# Fitting an antibody to an EthD domain

How does an antibody grip a surface where oily side chains, charges and bare backbone lie side by side? The largely helical site on this EthD domain-containing protein from leotiomyceta poses that problem. Covering its nonpolar patches is favorable, but any polar group that loses water in the process needs a new partner.

The target sequence is: MGKSQGLFSVTISAKRKPGMDEDAYHKYISETHAGHLKHLLVEKKIVDYTMDIENLFPNLPSINRSPYDAFVTIVFRNIEDYVSVKNDPHYMSVVNPDHGNFADGPSTMMSFGWFEKHVADGKLVEG

The starting antibody Fv, with heavy and light variable domains, is: VH: EVQLQQSGAELVRPGALVKLSCKASGFTFTLYVLHWVKQRPEQGLELIGWIYLGNGVTIYDPKFQDKASITADTSSNTAYLQLSSLTSEDTAVYYCARNDFFALGYWGQGTTLTVSS VL: DIKMTQSPSSMSASLGESVTITCKASRDIFKELSWYQQKPWKSPKTLIYYADQLDDGVPSRFSGSGSGQDYSLTISSLESDDTATYYCLQLFTKYFTFGSGTKLELK

Co-folded model of the target and the binder:
């Protein structure tokens, strides 16, 4: 099995709650929701937590723009680290229910895969 | 294999206290949440509460806040449910179950508690 | 707290028929719903997790569907062994909630 960097990721593709203002969504997910989660992720040895929040460059030509409002990625070395986040009382009590304040449940998608960096901070990742 | 082995049936008097146990094997105990669930005869399933076995933090359904105490002993891989001030309403089967992310994937066999004068 | 409305409370059906049991949550639970089968004097057994994922060893005639607030369990080609009570469970919030159950009997 190709485990060149030993990293895995989960990516959440999400739409904002119906009727929620785009700027309010961006502020909420970046500040409030991330604020609820990021310290737990550090405690559980999660490698990376990133958000790609859409609606930039609407006039740039593109073939097929994604219908999602955000892509959130969590990177981990061991599935056990990710499991320990999801099973933590803080996650179950605070983080998970908070999705109801900004996210559209029916359209939410999850994907799991190998995570690889090939360029970081403008430099080739040597390997 | 994953197993949750519960303690045997109990017959107790009203007003008494009982401690039920759930011994785990076949998995890393401290990575999981363990739930306690009550089922009275001809009634549905009710959450009592749960414990994160990694640090001992507990959550109780408000109905059981003054009735139940959930603990665990990581040295013996055993979780406990203590029920106090027993009444006939506490007569039920009590299950422990492991939270497997999106489901209670493994259940103990259940412990029957009968509260009888 | 999230309320789970499960229906019907009981039903009768013939061998080989298809039946559907529904659960409606009082708010979006993001597919964090599971289905259980319980036979008399036995522990519940997991059938479906994450709304539509079949648990290992469960026959493919069981299927789950739904998202948001509305979820269902379908049992196709009923067999005599399917006589049981079925429950849904939401695991979205800290006070997870079972449906009231559906008692299935074969005619």
């Amino acid at each position: 099995m190709g485990k060149s960097q030993g990293l895995f990721s989960v990516t959440i593709s999400a739409k904002r709650k119906p009727g929620m203002d785009e700027d309010a969504y961006h502020k909420y997910i970046s500040e409030t929701h991330a604020g609820h989660l990021k310290h737990l992720l550090v405690e559980k040895k999660i490698v990376d937590y990133t958000m790609d929040i859409e609606n930039l460059f609407p006039n740039l030509p593109s073939i097929n723009r994604s219908p999602y409002d955000a892509f959130v990625t969590i990177v981990f070395r061991n599935i056990e680290d990710y499991v320990s986040v999801k099973n933590d009382p803080h996650y179950m009590s605070v983080v998970n229910p908070d999705h109801g304040n900004f996210a559209d449940g029916p359209s939410t998608m999850m994907s799991f895969g190998w995570f690889e960096k090939h360029v970081a901070d403008g430099k080739l990742v040597e390997g | 294999e994953v197993q949750l082995q519960q303690s045997g049936a109990e017959l107790v008097r009203p007003g008494a206290l009982v401690k039920l146990s759930c011994k785990a094997s076949g998995f890393t105990f401290t990575l999981y949440v363990l739930h306690w669930v009550k089922q009275r005869p001809e009634q549905g399933l009710e959450l009592i509460g749960w414990i994160y076995l990694g640090n001992g933090v507990t959550i109780y359904d408000p109905k059981f806040q003054d009735k139940a105490s959930i603990t665990a002993d990581t040295s013996s891989n055993t979780a406990y449910l203590q029920l106090s001030s027993l009444t006939s309403e506490d007569t039920a089967v009590y299950y422990c179950a492991r939270n497997d992310f999106f489901a209670l994937g493994y259940w103990g066999q259940g412990t029957t508690l009968t509260v009888s004068s | 707290d999230i309320k789970m409305t499960q229906s019907p409370s009981s039903m009768s059906a013939s061998l080989g028929e298809s039946v559907t049991i529904t659960c409606k949550a009082s708010r979006d639970i993001f597919k964090e719903l599971s289905w259980y089968q319980q036979k008399p004097w036995k522990s519940p057994k997991t059938l479906i997790y994450y709304a539509d994922q079949l648990d290992d060893g469960v026959p493919s005639r069981f299927s789950g569907s739904g998202s948001g607030q509305d979820y269902s369990l379908t049992i196709s080609s009923l067999e005599s062994d399917d006589t049981a009570t079925y429950y849904c469970l939401q695991l979205f919030t800290k006070y997870f909630t079972f449906g009231s159950g559906t008692k299935l009997e074969l005619k």

Every structure and binding outcome here is a computational prediction, and none is measured. Antibody residues are marked heavy or light and numbered sequentially along each chain, not by an antibody convention.

1. Heavy Phe101, in CDR-H3, rests against target Val83 and Lys86. What does mutating Phe101 to Tyr do? Predicted binding is improved over the start, and this candidate becomes the current lead. The ring now lies against target Tyr82 and Lys86, and the tyrosine hydrogen-bonds to Tyr82. Reaching Tyr82 probably outweighs the loss of the Val83 contact and of a hydrogen bond between heavy Tyr52 and target Lys44.

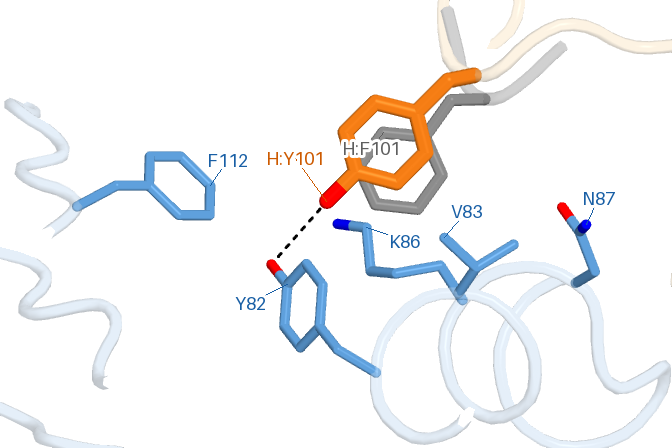
Heavy Phe101 to Tyr, with the old side chain gray, the new one orange, and target Tyr82, Val83, Lys86, Asn87 and Phe112 blue. The close-ups each come from a single predicted structure, whose polar contacts are dashed; the text goes by what most predictions agree on, which may be fewer bonds.

2. Light Asp28, in CDR-L1, hydrogen-bonds to the backbone of target Gly105 but sits near the like charge of target Asp104. How does Asp28 to Ser fare? Predicted affinity decreases sharply. The antibody can no longer be placed reliably on the target, so new contacts cannot be read. The backbone bond may be worth more than any relief from repulsion.

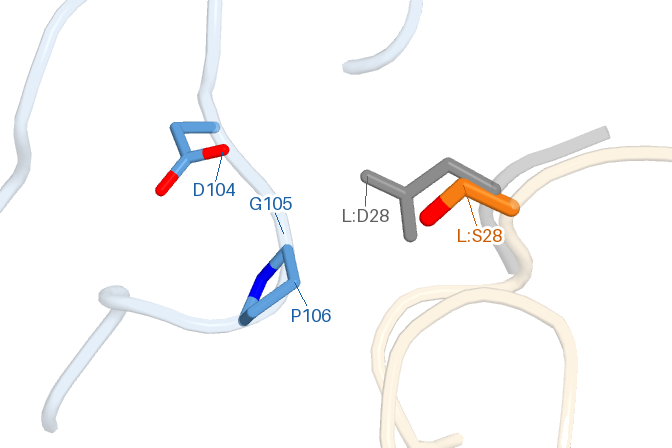
Light Asp28 to Ser, with target Asp104, Gly105 and Pro106.

3. What if light Asp28 to Val puts a nonpolar group in place of that partner for target Gly105? The modelled interaction gets much weaker, and no dependable arrangement emerges. A likely cause is that valine's side chain cannot hydrogen-bond.

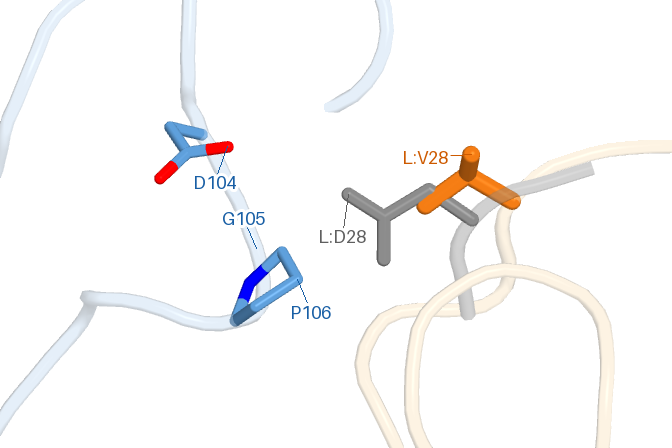
Light Asp28 to Val, with target Asp104, Gly105 and Pro106.

4. Light Leu91, in CDR-L3, only grazes target Asn96. Does the added bulk of Leu91 to Phe matter? Predicted binding is essentially unchanged, and the current lead keeps leucine. The ring also just brushes Asn96, apparently adding no useful contact.

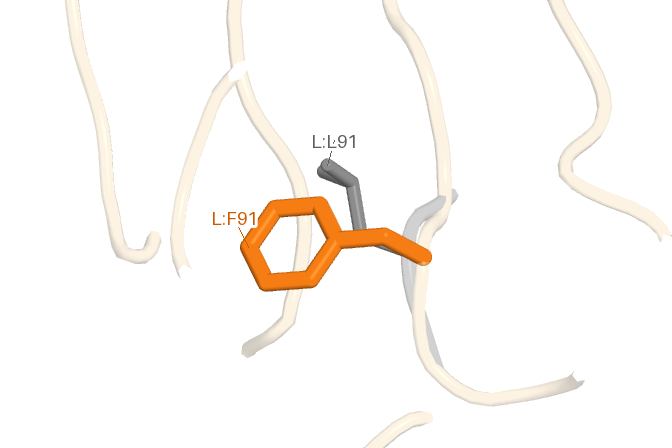
Light Leu91 to Phe, with no target residue near enough to draw.

5. Threonine combines a branched shape with a hydroxyl. With light Asp28 bonded to target Gly105, what follows from Asp28 to Thr? The mutation is predicted to weaken binding greatly, leaving the antibody's placement uncertain. Serine, valine and threonine all lack aspartate's reach and charge, which suggests that the carboxylate itself matters.

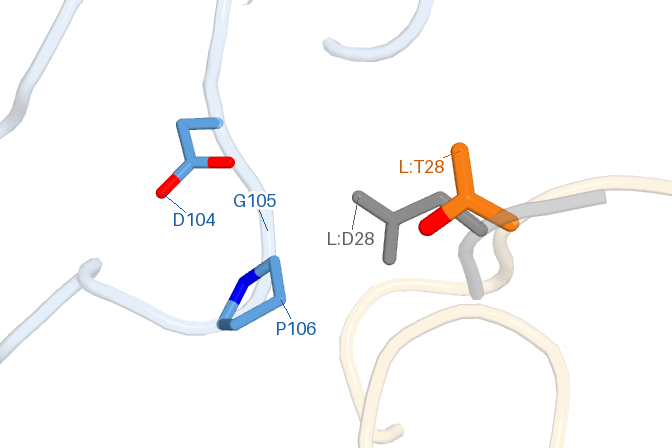
Light Asp28 to Thr, with target Asp104, Gly105 and Pro106.

6. Heavy Val33, in CDR-H1, presses against target Asn87. What comes of Val33 to Ser? Predicted affinity increases, and Ser33 joins heavy Tyr101 in the current lead. Serine hydrogen-bonds to Asn87, plausibly suiting that polar amide better than methyl groups do. Nearby gains may contribute: heavy Tyr32 meets target Val83, while heavy Tyr52 touches target Asp88 and recovers its bond to target Lys44.

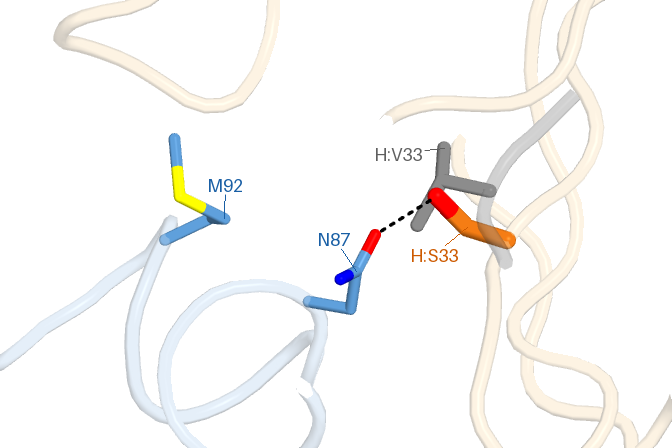
Heavy Val33 to Ser, with target Asn87 and Met92.

7. Light Phe30, in CDR-L1, lies across target His99, Gly100, Ala103, Asp104 and Gly105. How does this stretch respond to Phe30 to Asn? Predicted binding is greatly reduced, with no trustworthy complex to inspect. Glycine and alanine leave the backbone accessible, and a broad ring probably covers such a surface far better than a small amide can.

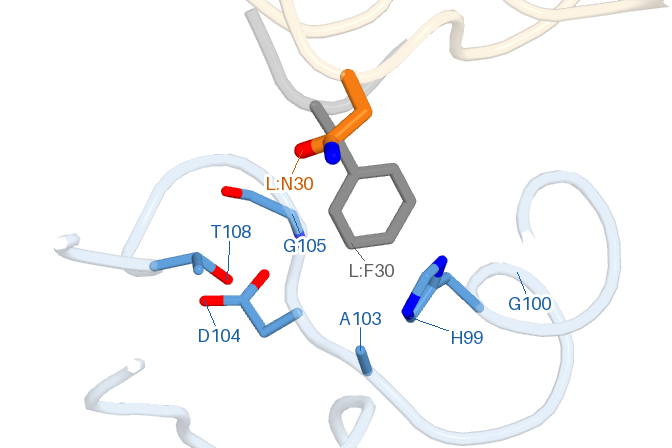
Light Phe30 to Asn, with target His99, Gly100, Ala103, Asp104, Gly105 and Thr108.

8. Heavy Asn99, in CDR-H3, sits against target Asn87 and hydrogen-bonds to it. What happens with Asn99 to Leu, similar in shape but nonpolar? The modelled interaction gets weaker. Leucine still touches Asn87 and also reaches target Met92, but the hydrogen bond is gone. The extra packing seems not to repay depriving the amide of a partner.

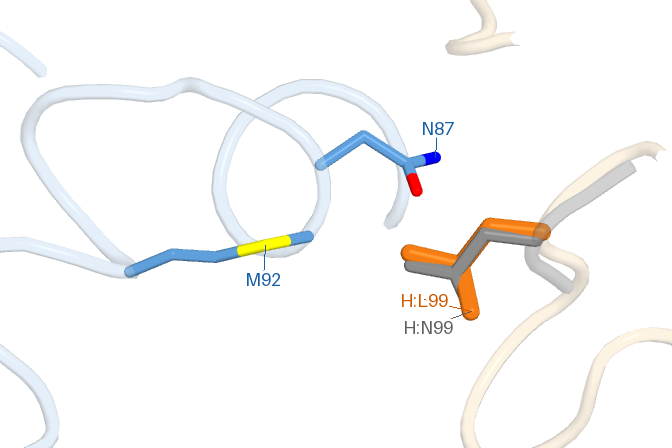
Heavy Asn99 to Leu, with target Asn87 and Met92.

9. Light Tyr50, in CDR-L2, leans on target Met110. What is the effect of exchanging rings through Tyr50 to His? Predicted affinity decreases. Histidine makes no consistent target contact, heavy Phe102 loses touch with Met110, and heavy Ser33 loses its bond to target Asn87. The larger ring may both cover the methionine and support the heavy-chain loops.

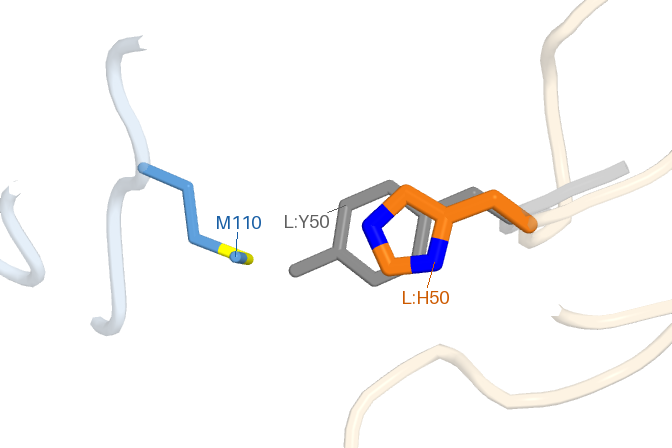
Light Tyr50 to His, with target Met110.

10. In the current lead, light Asp28 still bonds to target Gly105, though its charge is no longer so close to target Asp104. How does Asp28 to Ser behave now that heavy Ser33 is present? It is again predicted to weaken binding severely. This time serine can be placed, and it scarcely reaches Gly105, supporting the idea that it is too short to replace aspartate.

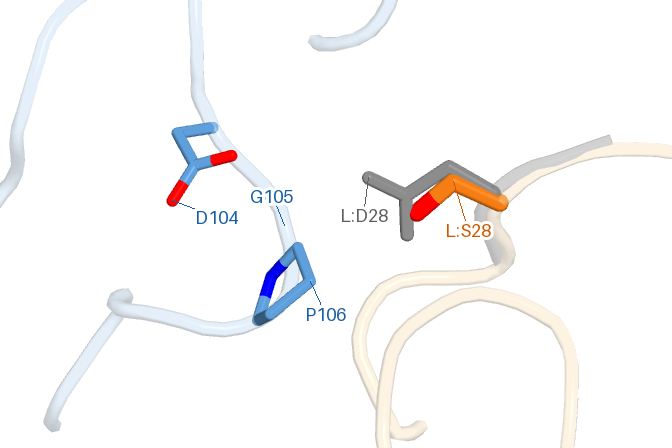
Light Asp28 to Ser, with target Asp104, Gly105 and Pro106.

11. Light Lys94, in CDR-L3, runs alongside target Met92 and Ser93. What does the nonpolar swap Lys94 to Leu bring? Predicted binding is sharply reduced. Leucine keeps both contacts and adds target Pro89, so the contacts do not explain the result. Lysine's charge or flexibility may matter in a less direct way.

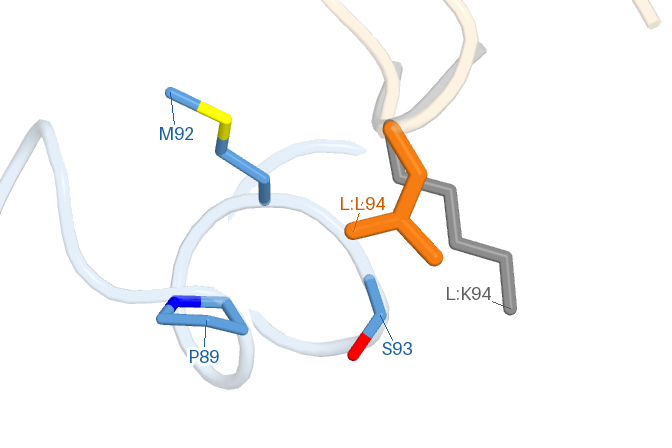
Light Lys94 to Leu, with target Pro89, Met92 and Ser93.

12. Light Phe92, in CDR-L3, covers target Asn96 and Pro97, while its backbone hydrogen-bonds to Asn96. How does Phe92 to Trp compare? The modelled interaction gets weaker. Tryptophan preserves these contacts and adds a hydrogen bond to the backbone of Asn96, leaving no evident cause. Its larger ring may simply fit less comfortably.

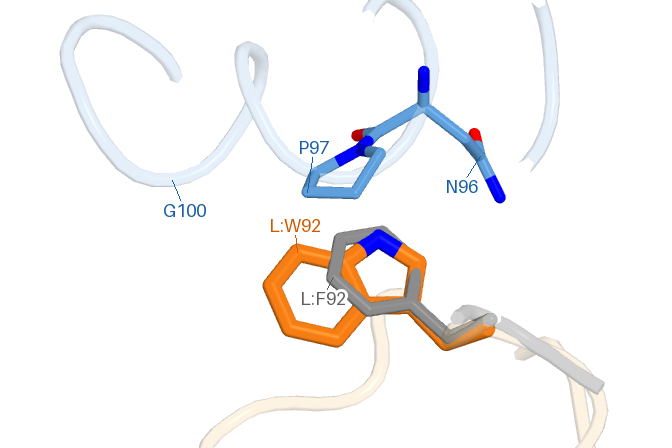
Light Phe92 to Trp, with target Asn96, Pro97 and Gly100.

13. Heavy Tyr101 now touches target Tyr82, Lys86 and Phe112, without its earlier hydrogen bond. Where does Tyr101 to Leu take the design? It is predicted to strengthen binding, and Leu101 enters the current lead. Leucine nestles against target Tyr82, Val83 and Lys86. Both tyrosine and leucine reach Tyr82, unlike the original phenylalanine, so fit against this patch probably matters more than a ring or hydroxyl.

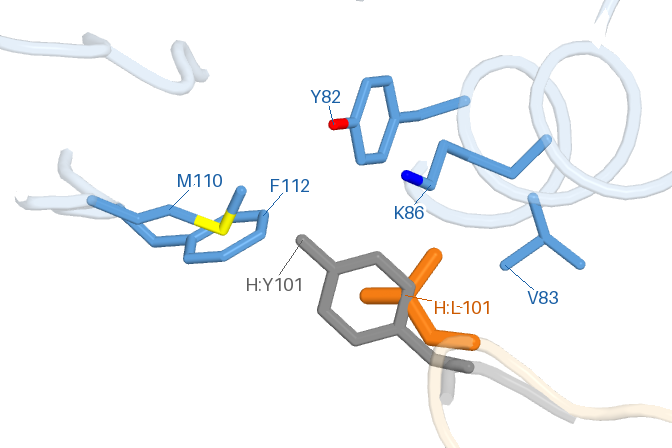
Heavy Tyr101 to Leu, with target Tyr82, Val83, Lys86, Met110 and Phe112.

14. Heavy Asn55, in CDR-H2, makes only glancing contact with target Asp88. Does Asn55 to Ser shift anything? Predicted affinity stays about level, and asparagine remains. Serine has no lasting target contact, but there is apparently little here to lose.

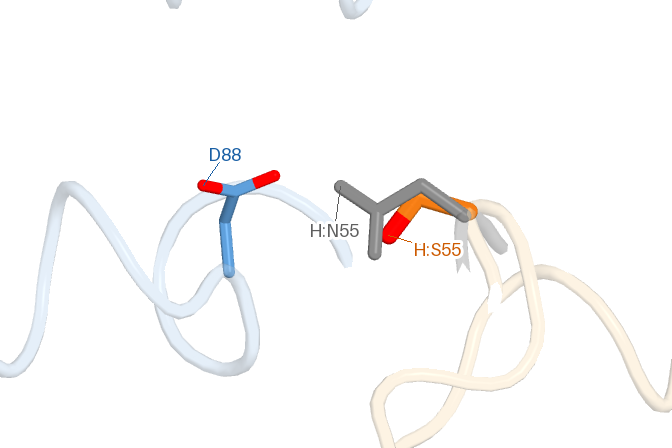
Heavy Asn55 to Ser, with target Asp88.

15. Light Leu91 now skims target Met92 as well as Asn96. What does shrinking Leu91 to Ser do? The modelled interaction holds roughly steady, and the mutation is not adopted. Serine skims the same residues. With large and small replacements faring alike, this side chain seems to contribute little.

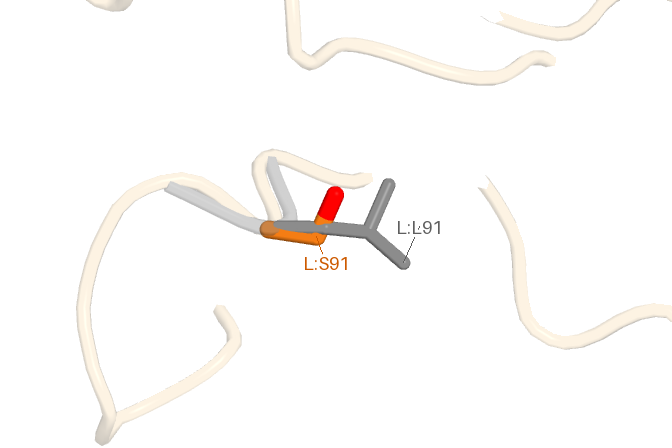
Light Leu91 to Ser, with no target residue near enough to draw.

16. Heavy Val57, in CDR-H2, rests on target Pro89. Does the extra carbon of Val57 to Ile make a difference? Predicted binding is about the same, so valine stays. Isoleucine meets the same proline, which valine presumably covers well enough.

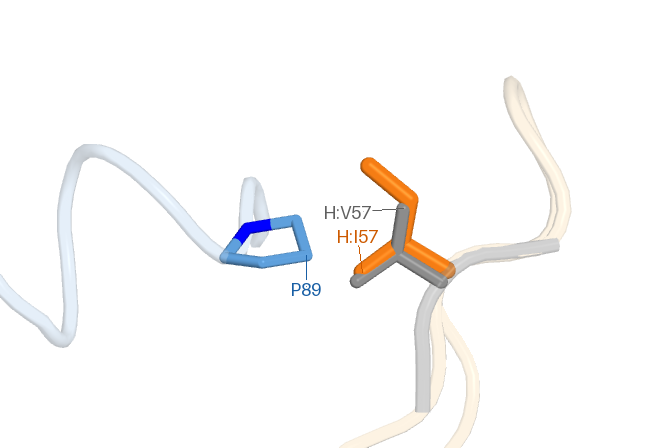
Heavy Val57 to Ile, with target Pro89.

17. Heavy Asp100, in CDR-H3, lies just within reach of target Asn87. What results from Asp100 to Glu, which lengthens the side chain and keeps its charge? Predicted affinity hardly moves, and the current lead keeps aspartate. Glutamate hydrogen-bonds to Asn87 through its own backbone, so the longer side chain itself seems to add little.

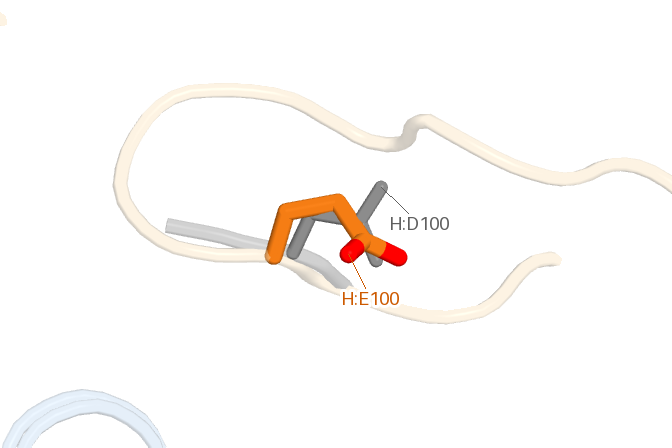
Heavy Asp100 to Glu, with no target residue near enough to draw.

The best design overall is candidate 13, which carries heavy Val33 to Ser and heavy Phe101 to Leu, the latter reached by way of tyrosine. Its predicted binding is greatly improved over the start, and its interface is modelled with confidence.

Its sequence is: VH: EVQLQQSGAELVRPGALVKLSCKASGFTFTLYSLHWVKQRPEQGLELIGWIYLGNGVTIYDPKFQDKASITADTSSNTAYLQLSSLTSEDTAVYYCARNDLFALGYWGQGTTLTVSS VL: DIKMTQSPSSMSASLGESVTITCKASRDIFKELSWYQQKPWKSPKTLIYYADQLDDGVPSRFSGSGSGQDYSLTISSLESDDTATYYCLQLFTKYFTFGSGTKLELK

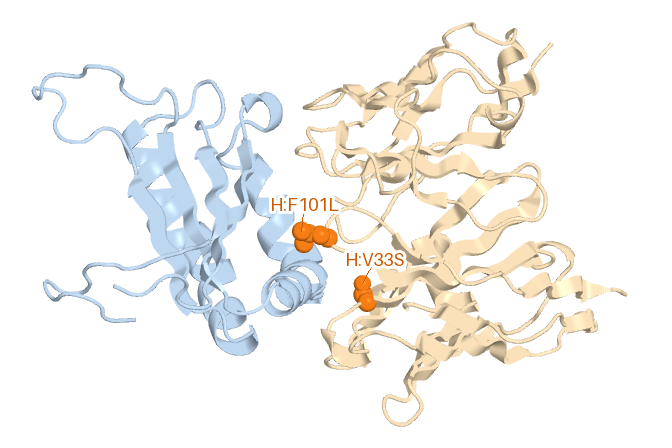
The whole final complex, with the target pale blue, the antibody pale orange, and the side chains changed from the start, heavy Ser33 and Leu101, as orange spheres.

What, then, does this target want? On the heavy chain, the predictions favor small hydrogen-bonding side chains, Ser33 and Asn99, around target Asn87, and nonpolar Leu101 against target Tyr82, Val83 and Lys86. Heavy Trp50 and Tyr52 cover the area around target Pro89, although no mutation tests them.

On the light chain, the predictions favor a carboxylate at position 28 for the backbone of target Gly105, and phenylalanine at 30 for the glycine-rich stretch beside it. They also favor keeping light Tyr50 on target Met110, light Phe92 on target Asn96 and Pro97, and light Lys94 beside target Met92 and Ser93. Light 91 and heavy 55, 57 and 100 tolerate the replacements tried, without clear gain.

The predictions argue against short neutral residues at light 28, smaller polar ones at light 30 and 50, tryptophan at light 92, and leucine at light 94 or heavy 99. Those tryptophan and leucine mutations each add a contact yet reduce predicted binding, so a new contact is best weighed against what the old side chain provides.